Client: The target is an archaeal ubiquitin-like domain: MGSEFNITVIVSSSSKEVTLAVTDSNSVNSIMETLVETLHLSQKYVLTDDSNRILSGSLTCSDCGFHEGSKLLLIPDPTGGFYS

My starting nanobody is: QVQLQESGGGLVQAGDSLRLSCAASGRSISDYAMGWFRQAPGKEREFVAGISKYSGIKHYADFVKGRFTISRDNVKNTVYLQMNSLKPEDTAVYYCAARYGYGLGLSPGDYDYWGQGTQVTVSS

Here is the predicted structure of the unmutated complex.
């Protein structure tokens, strides 16, 4: 099914690492929604790359340049959050 | 609503491969996130692999170590677990499960519908 590759998402609030198999066409939003439900996260999060840039949810893995072994950080949304 | 039936289990030797199938009826599996769990004698049911509802994003338990692959075929209404390089510690009853929601559940309590299970036995 296309070129699947593994990414590792580090959840800053819990220090958990979650490895997901994704494809180039998967969006940042789909990754975040999967993690929110999988980990039962209660606040808004954003996904950042290895340069600590916040990634737009509409970008695909291809747009972000993710590849096998990419490491990402899921952090609480510094601008969005009043769901505490 | 959705009914799940696993098949493909059996007795194999260490290093062998098996492919488990989970045939669904009553509802399309495209409506669910899907998962595989296993339960060895005397142990609690544990997560093996999951695949998200829409995006096809997958997650595997740490013990899988790249040996297993989950997939779904919405046309055949079937979920698969390809198991390679089997080890005796993989011996268990394997269960297919479905949940409402987009994301994956890591605990049995996160899933709404379950199959009957299929036995996998790996001899050394």
């Amino acid at each position: 099914m296309g070129s699947e590759f593994n990414i590792t998402v580090i959840v800053s609030s819990s220090s958990k690492e979650v490895t997901l198999a994704v494809t180039d066409s998967n969006s940042v939003n789909s990754i975040m929604e999967t993690l929110v439900e999988t980990l039962h996260l209660s606040q808004k999060y954003v996904l950042t790359d290895d340069s600590n840039r916040i990634l737009s949810g509409s970008l695909t893995c291809s747009d972000c340049g993710f590849h096998e072994g990419s490491k990402l950080l899921l952090i609480p949304d510094p601008t969005g959050g009043f769901y505490s | 609503q959705v009914q799940l039936q696993e098949s493909g289990g059996g007795l194999v030797q260490a290093g062998d491969s098996l492919r488990l199938s989970c045939a669904a009826s009553g509802r399309s599996i495209s409506d669910y996130a899907m998962g595989w769990f296993r339960q060895a004698p005397g142990k609690e049911r544990e997560f093996v692999a999951g695949i998200s509802k829409y995006s096809g994003i997958k997650h595997y338990a740490d013990f899988v170590k790249g040996r297993f692959t989950i997939s779904r075929d919405n046309v055949k209404n079937t979920v698969y677990l390809q198991m390679n390089s089997l080890k005796p510690e993989d011996t268990a009853v394997y269960y297919c499960a479905a949940r409402y929601g987009y994301g994956l559940g890591l605990s049995p309590g996160d899933y709404d519908y379950w199959g009957q299970g299929t036995q996998v036995t790996v001899s050394s």

How does it sit?

Consultant: The structures and binding effects, however plausible, are computed rather than measured. Numbering is sequential, not an antibody scheme.

In the binder's CDR2, Ile57 nestles against target Leu20, Val22, Asn26, Ser30 and Ile31, where a strand meets a helix. Its neighbors Ser55, Lys58 and His59 hydrogen-bond to target Asn26, Ala21 and Thr19, respectively. CDR3 lies along the helix at target Thr34, Glu37 and Thr38, and reaches His40 in the loop beyond. Each round is compared with the reference, the best design so far.

Client: Binder Gly56 grazes target Glu4 and Ala21. If I drop Gly56 to Ser from the panel, do I miss a better predicted binder?

Consultant: No, it is predicted to bind about the same, so the reference stays. Serine only brushes target Ala21, apparently fitting without adding anything useful.

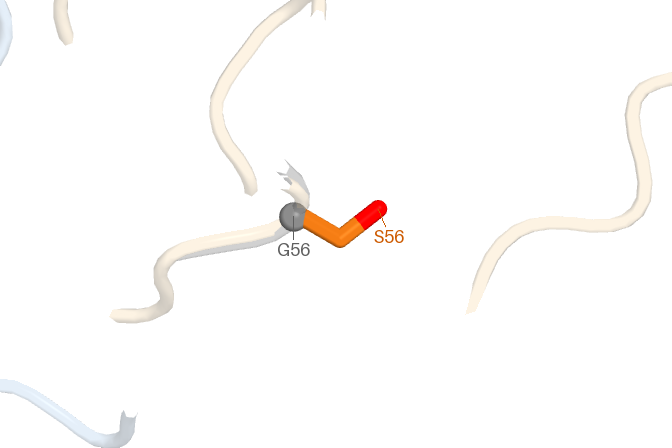
Gly56 to Ser, with no target residue close enough to draw; in close-ups, old side chains are gray, new ones orange and target residues blue. In every panel, a dashed line is a polar contact in that particular model; only those that persist from model to model count as bonds in the text.

Client: Binder Leu106 rests on target Thr38. Choose a label for Leu106 to Val: beneficial, detrimental or neutral.

Consultant: Detrimental, by prediction, and no reliable pose emerges. Valine is shorter and branches nearer the backbone, so it may fail to reach the helix.

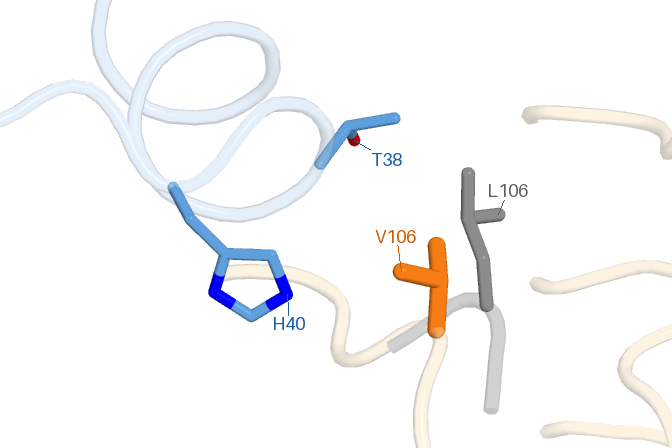
Leu106 to Val, with target Thr38 and His40.

Client: If the binder carries Gly56 to Val, at that glycine near target Glu4 and Ala21, does predicted binding get stronger?

Consultant: No, it weakens instead. Valine just skims target Ala21, though binder Ile57 gains contact with target Thr34. Since serine is tolerated, the branched side chain may strain this part of CDR2.

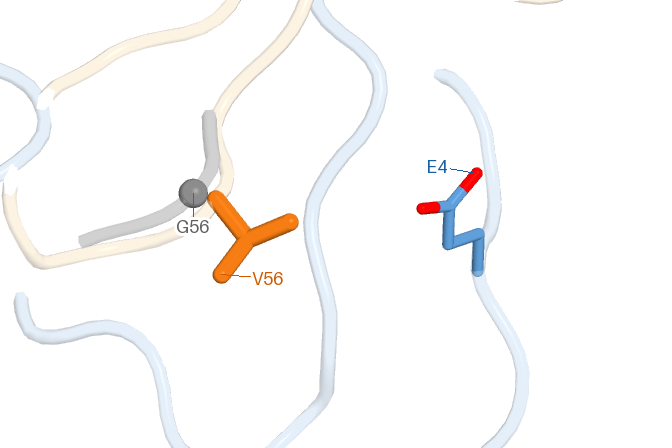
Gly56 to Val, with target Glu4.

Client: Binder Lys58 forms a salt bridge with target Glu4 and pairs its backbone with target Ala21; binder Gly101 grazes target Glu37. How does Lys58 to Ile with Gly101 to Tyr compare with the reference?

Consultant: It falls far short in predicted affinity, with no dependable pose. Isoleucine cannot form the salt bridge and tyrosine may crowd CDR3, but their effects cannot be separated.

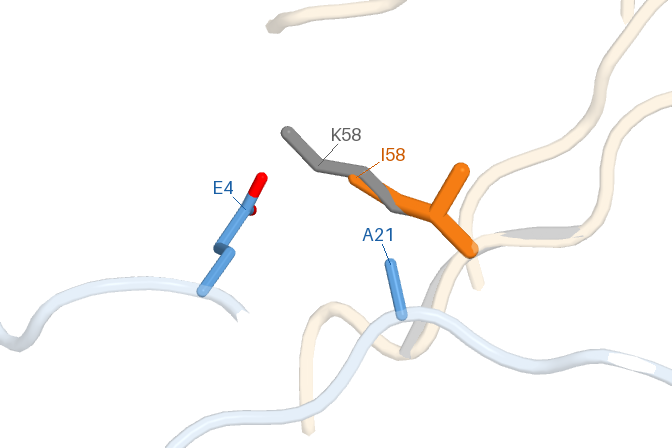
Lys58 to Ile, with target Glu4 and Ala21.

Client: Binder Arg99 forms a salt bridge with target Glu37. Binder Leu104 leans on target Thr34, its backbone hydrogen-bonding to target Thr38. Is the design improved by Arg99 to Tyr with Leu104 to Phe?

Consultant: It appears so: predicted binding rises, and this becomes the reference. Tyr99 only brushes target Glu37, while Phe104 keeps the backbone bond and covers both threonines. Broader nonpolar packing may outweigh the lost salt bridge, though neither substitution can take sole credit.

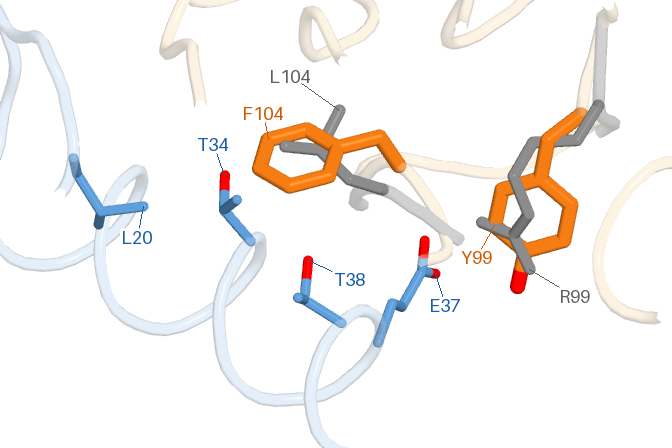
Arg99 to Tyr and Leu104 to Phe, with target Leu20, Thr34, Glu37 and Thr38.

Client: Binder Phe104 now covers target Thr34 and Thr38. If Phe104 to Pro is the only difference, does predicted binding remain the same?

Consultant: No, it decreases. Proline retains the bond to target Thr38 but loses the packing, and binder residues 102 and 103 lose their backbone bonds to target Glu37. Extra CDR2 contacts apparently cannot make up for the missing aromatic ring.

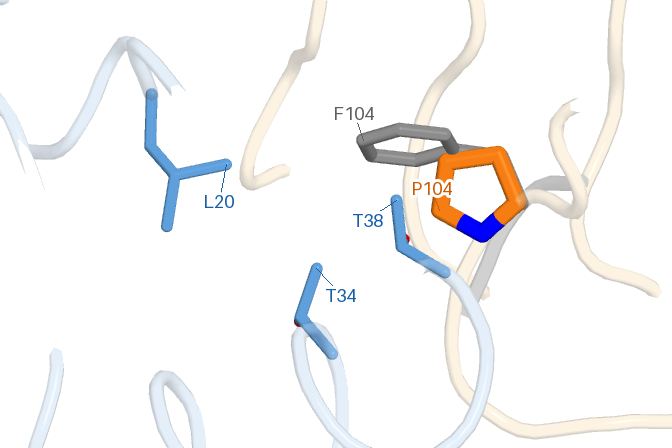
Phe104 to Pro, with target Leu20, Thr34 and Thr38.

Client: Binder Asp110 hydrogen-bonds to target His40. Would I miss anything by dropping Asp110 to Arg, paired with Phe104 to Arg over the threonines?

Consultant: No, drop it; predicted binding declines sharply, and the pose is uncertain. Charge replaces a nonpolar ring at one site and is reversed at the other. Either could be responsible.

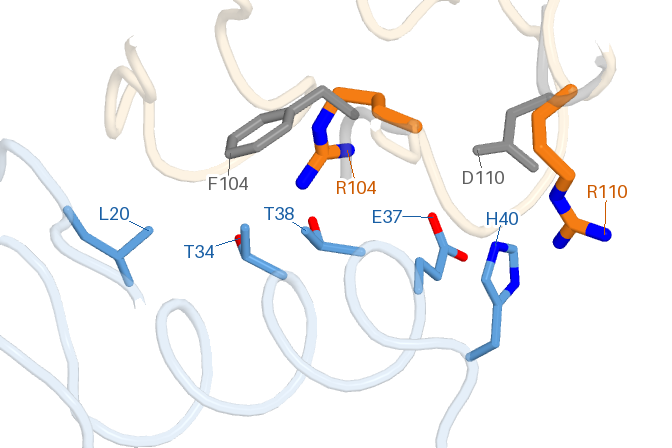
Phe104 to Arg and Asp110 to Arg, overlaid on the reference pose, with target Leu20, Thr34, Glu37, Thr38 and His40.

Client: Binder Tyr102 lies against target Glu37 and bonds to it through the backbone. Which label fits Tyr102 to His with Phe104 to Thr, again over the threonines?

Consultant: Strongly detrimental in the prediction. Both positions keep their backbone bonds but lose their packing. Thr104 adds a hydrogen bond to target Thr38 and CDR2 gains contacts, which seems poor compensation for the lost surface.

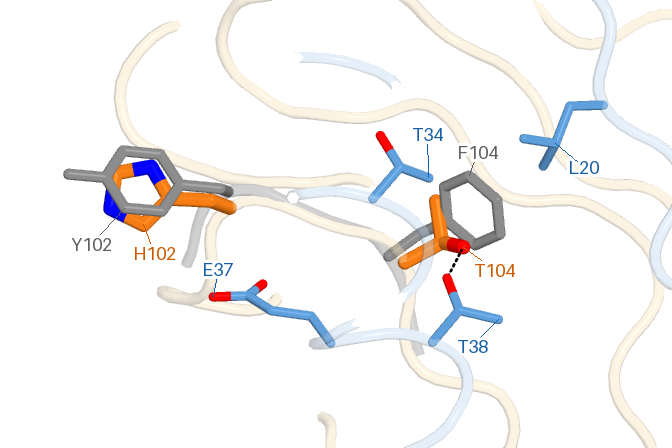
Tyr102 to His and Phe104 to Thr, with target Leu20, Thr34, Glu37 and Thr38.

Client: With Tyr102 to His alone, beside target Glu37, does predicted binding strengthen?

Consultant: No, it stays about the same, and the reference stands. Histidine keeps the backbone bond without the packing. That points to Phe104 to Thr as the main cost in the previous round.

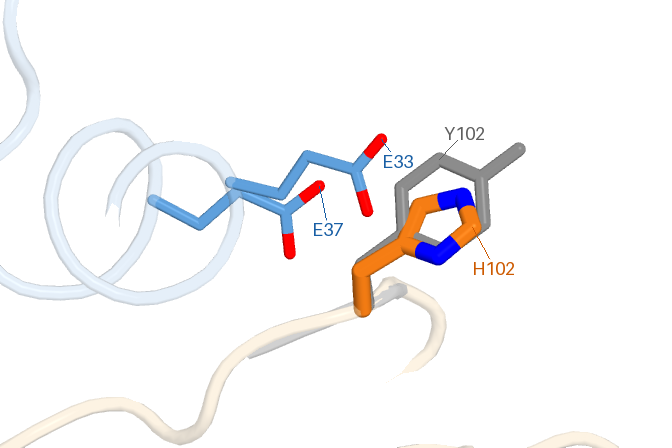
Tyr102 to His, with target Glu33 and Glu37.

Client: How does Phe104 to Asp, at the contact with target Thr34 and Thr38, compare with the reference?

Consultant: Its predicted affinity is far lower, and no convincing pose is found. A short, charged side chain is probably costly to bury against the threonines, and target Glu37 may repel it.

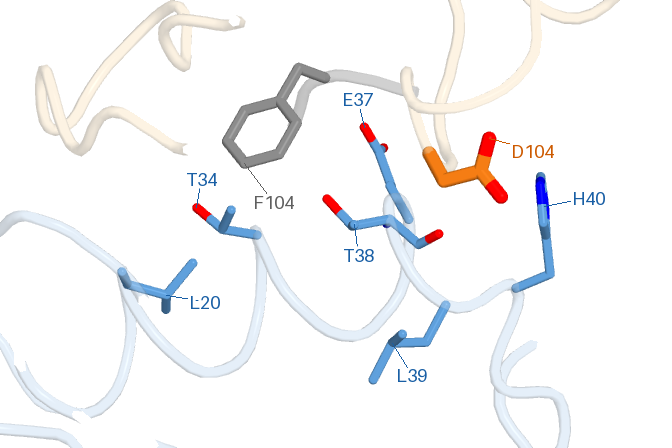
Phe104 to Asp, overlaid on the reference pose, with target Leu20, Thr34, Glu37, Thr38, Leu39 and His40.

Client: Binder Lys58 holds target Glu4 and Ala21. Is the design improved by Lys58 to Arg?

Consultant: It appears not; predicted binding worsens greatly. Yet arginine keeps the packing, salt bridge and backbone bond, and binder Ile57 gains target Thr34. The contacts do not explain this loss.

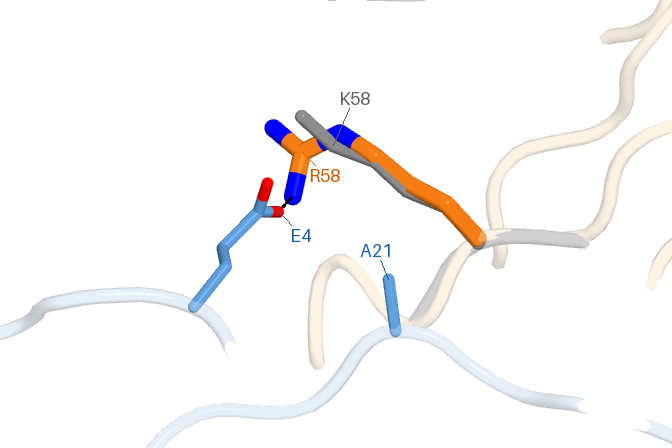
Lys58 to Arg, with target Glu4 and Ala21.

Client: If Asp110 to His, at the hydrogen bond to target His40, is the only difference, does predicted binding hold steady?

Consultant: No, it decreases. His110 loses that bond and settles against target Glu37, while binder Tyr102 picks up target Glu33. Aspartate's carboxylate is probably the better partner for the target's histidine.

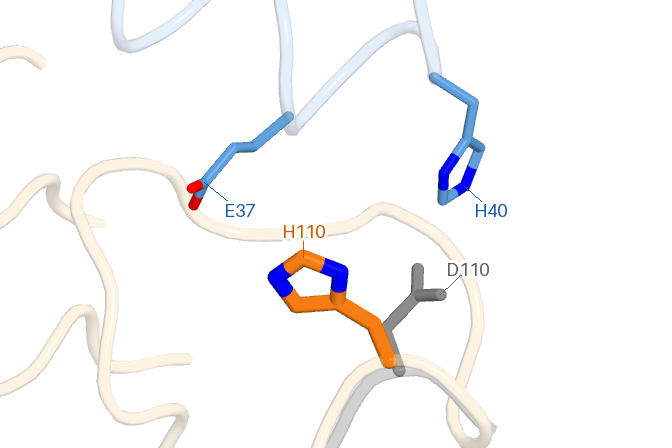
Asp110 to His, with target Glu37 and His40.

Client: Binder Ile57 sits between the target's strand and helix, and binder Asp110 bonds to target His40. Do I lose anything by skipping Ile57 to Arg with Asp110 to Glu?

Consultant: No, predicted binding falls steeply, leaving no trustworthy pose. Arginine seems ill suited to the largely nonpolar patch of target Leu20, Val22 and Ile31, but the longer acid at 110 could contribute too.

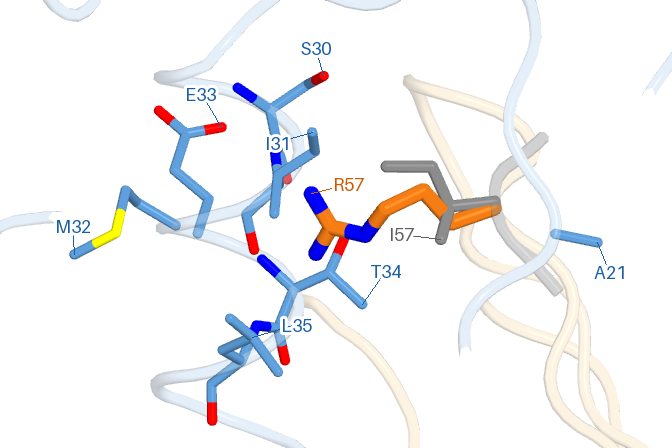
Ile57 to Arg, overlaid on the reference pose, with target Ala21 and Ser30 through Leu35.

Client: Binder Tyr99 only brushes target Glu37. Is Tyr99 to Pro beneficial, detrimental or neutral?

Consultant: Neutral, as predicted, so tyrosine stays. Proline makes no lasting target contact, and binder residues 102 and 103 lose their backbone bonds to target Glu37, while binder Ile57 gains target Thr34. Neither that tyrosine nor those bonds seem essential here.

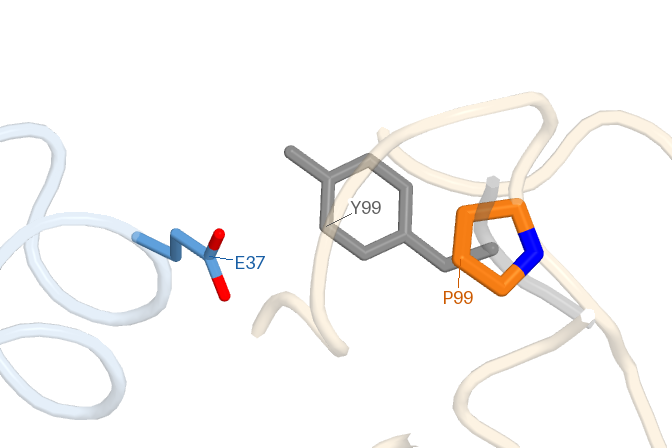
Tyr99 to Pro, with target Glu37.

Client: Binder Gly103 bonds to target Glu37 through its backbone, next to Phe104 on the threonines. With Gly103 to Ala and Phe104 to Tyr, does predicted binding get stronger?

Consultant: No, it weakens. Tyr104 keeps phenylalanine's contacts, Ala103 adds packing on target Thr34 and Glu37, and binder Tyr99 gains a hydrogen bond to that glutamate, among other new contacts. These gains leave the decline unexplained, and this pair alone cannot show which substitution causes it.

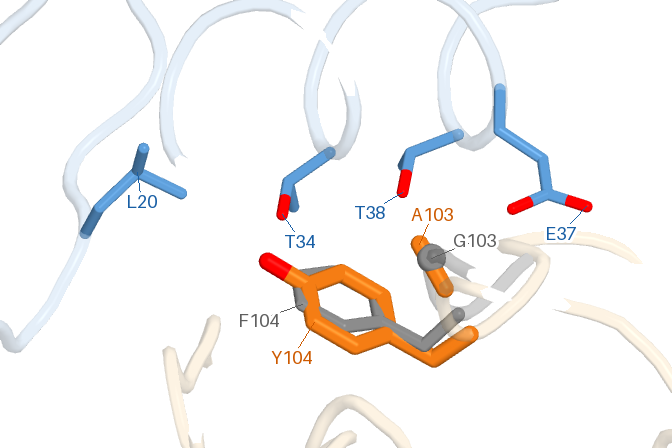
Gly103 to Ala and Phe104 to Tyr, with target Leu20, Thr34, Glu37 and Thr38.

Client: Binder Gly103 and Leu106 meet target Glu37 and Thr38, respectively. How does Gly103 to Lys with Leu106 to Lys compare?

Consultant: It is predicted to trail the reference badly, with no reliable pose. Despite the nearby glutamate, lysine may be too bulky at 103, too polar at 106, or both.

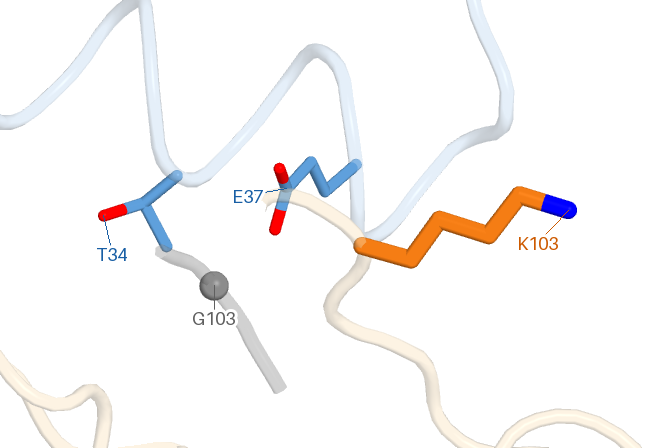
Gly103 to Lys, overlaid on the reference pose, with target Thr34 and Glu37.

Client: Back to binder Tyr102, lying against target Glu37. Does Tyr102 to Asn improve the design?

Consultant: It appears not; predicted binding hardly changes, and the reference stays. Asparagine merely grazes target Glu33 and Glu37, without the backbone bond. Together with histidine, it suggests a tolerant position.

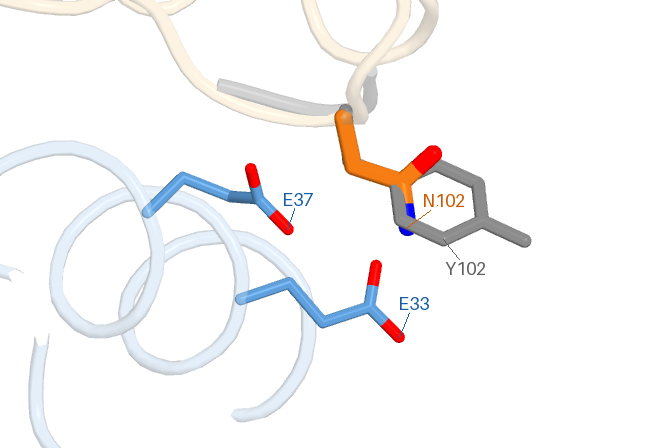
Tyr102 to Asn, with target Glu33 and Glu37.

Client: If Phe104 to Tyr, over target Thr34 and Thr38, is the only difference, does predicted binding remain the same?

Consultant: No, it decreases sharply, and the pose becomes uncertain. The only addition is a hydroxyl, which may lack room or a bonding partner. This substitution probably accounts for the earlier decline alongside Ala103.

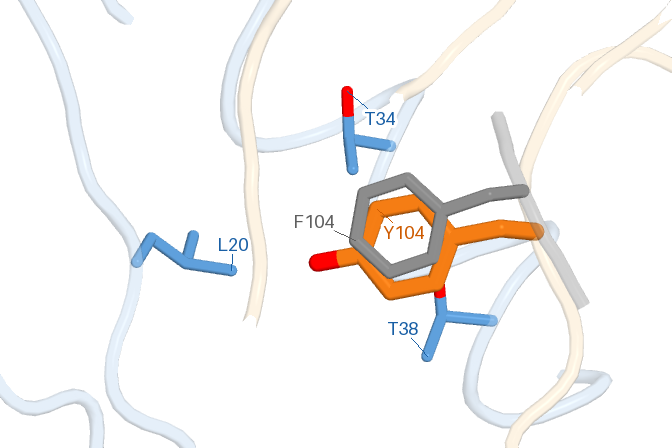
Phe104 to Tyr, with target Leu20, Thr34 and Thr38.

Client: That glycine at binder position 103 has just its backbone bond to target Glu37. If I drop Gly103 to Ala on its own, do I miss a better predicted binder?

Consultant: Yes, keep it; it is predicted to bind better and becomes the reference. Alanine preserves the bond and packs against target Thr34 and Glu37, while binder Tyr99 gains a hydrogen bond to Glu37. The methyl group probably fills a small gap and may steady the loop.

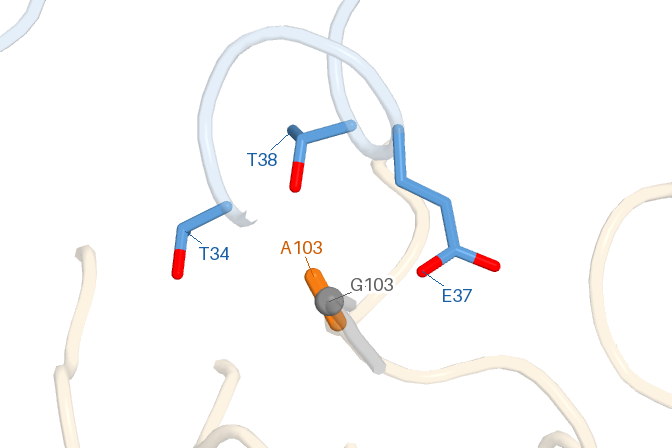
Gly103 to Ala, with target Thr34, Glu37 and Thr38.

Client: Which design is best overall?

Consultant: The one carrying Arg99 to Tyr, Gly103 to Ala and Leu104 to Phe. It has a confidently modelled interface and far better predicted binding than the start: QVQLQESGGGLVQAGDSLRLSCAASGRSISDYAMGWFRQAPGKEREFVAGISKYSGIKHYADFVKGRFTISRDNVKNTVYLQMNSLKPEDTAVYYCAAYYGYAFGLSPGDYDYWGQGTQVTVSS

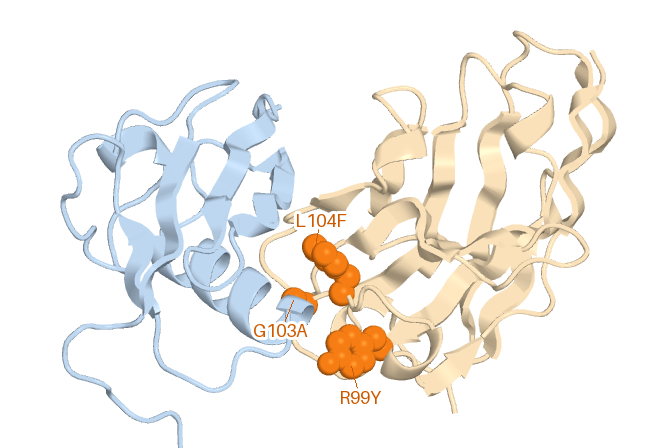
The final complex, with the target pale blue, the binder pale orange and the side chains that differ from the start as orange spheres.

Client: What does this target want from a binder?

Consultant: The predictions favor close nonpolar packing on its helix: a small alanine at binder position 103, phenylalanine at 104 over target Thr34 and Thr38, and leucine at 106. They also favor keeping binder Lys58 for target Glu4 and binder Asp110 for target His40. Binder Ile57 appears to anchor the patch between strand and helix, though it is never changed alone. Binder positions 99 and 102 look more forgiving, at least before Ala103 is added, and 56 accepts glycine or serine.

The predictions argue against polar or charged side chains and proline at 104, valine at 56 or 106, and histidine at 110. Even conservative substitutions, Lys58 to Arg and Phe104 to Tyr, carry large predicted costs, and extra contacts alone do not ensure better predicted binding.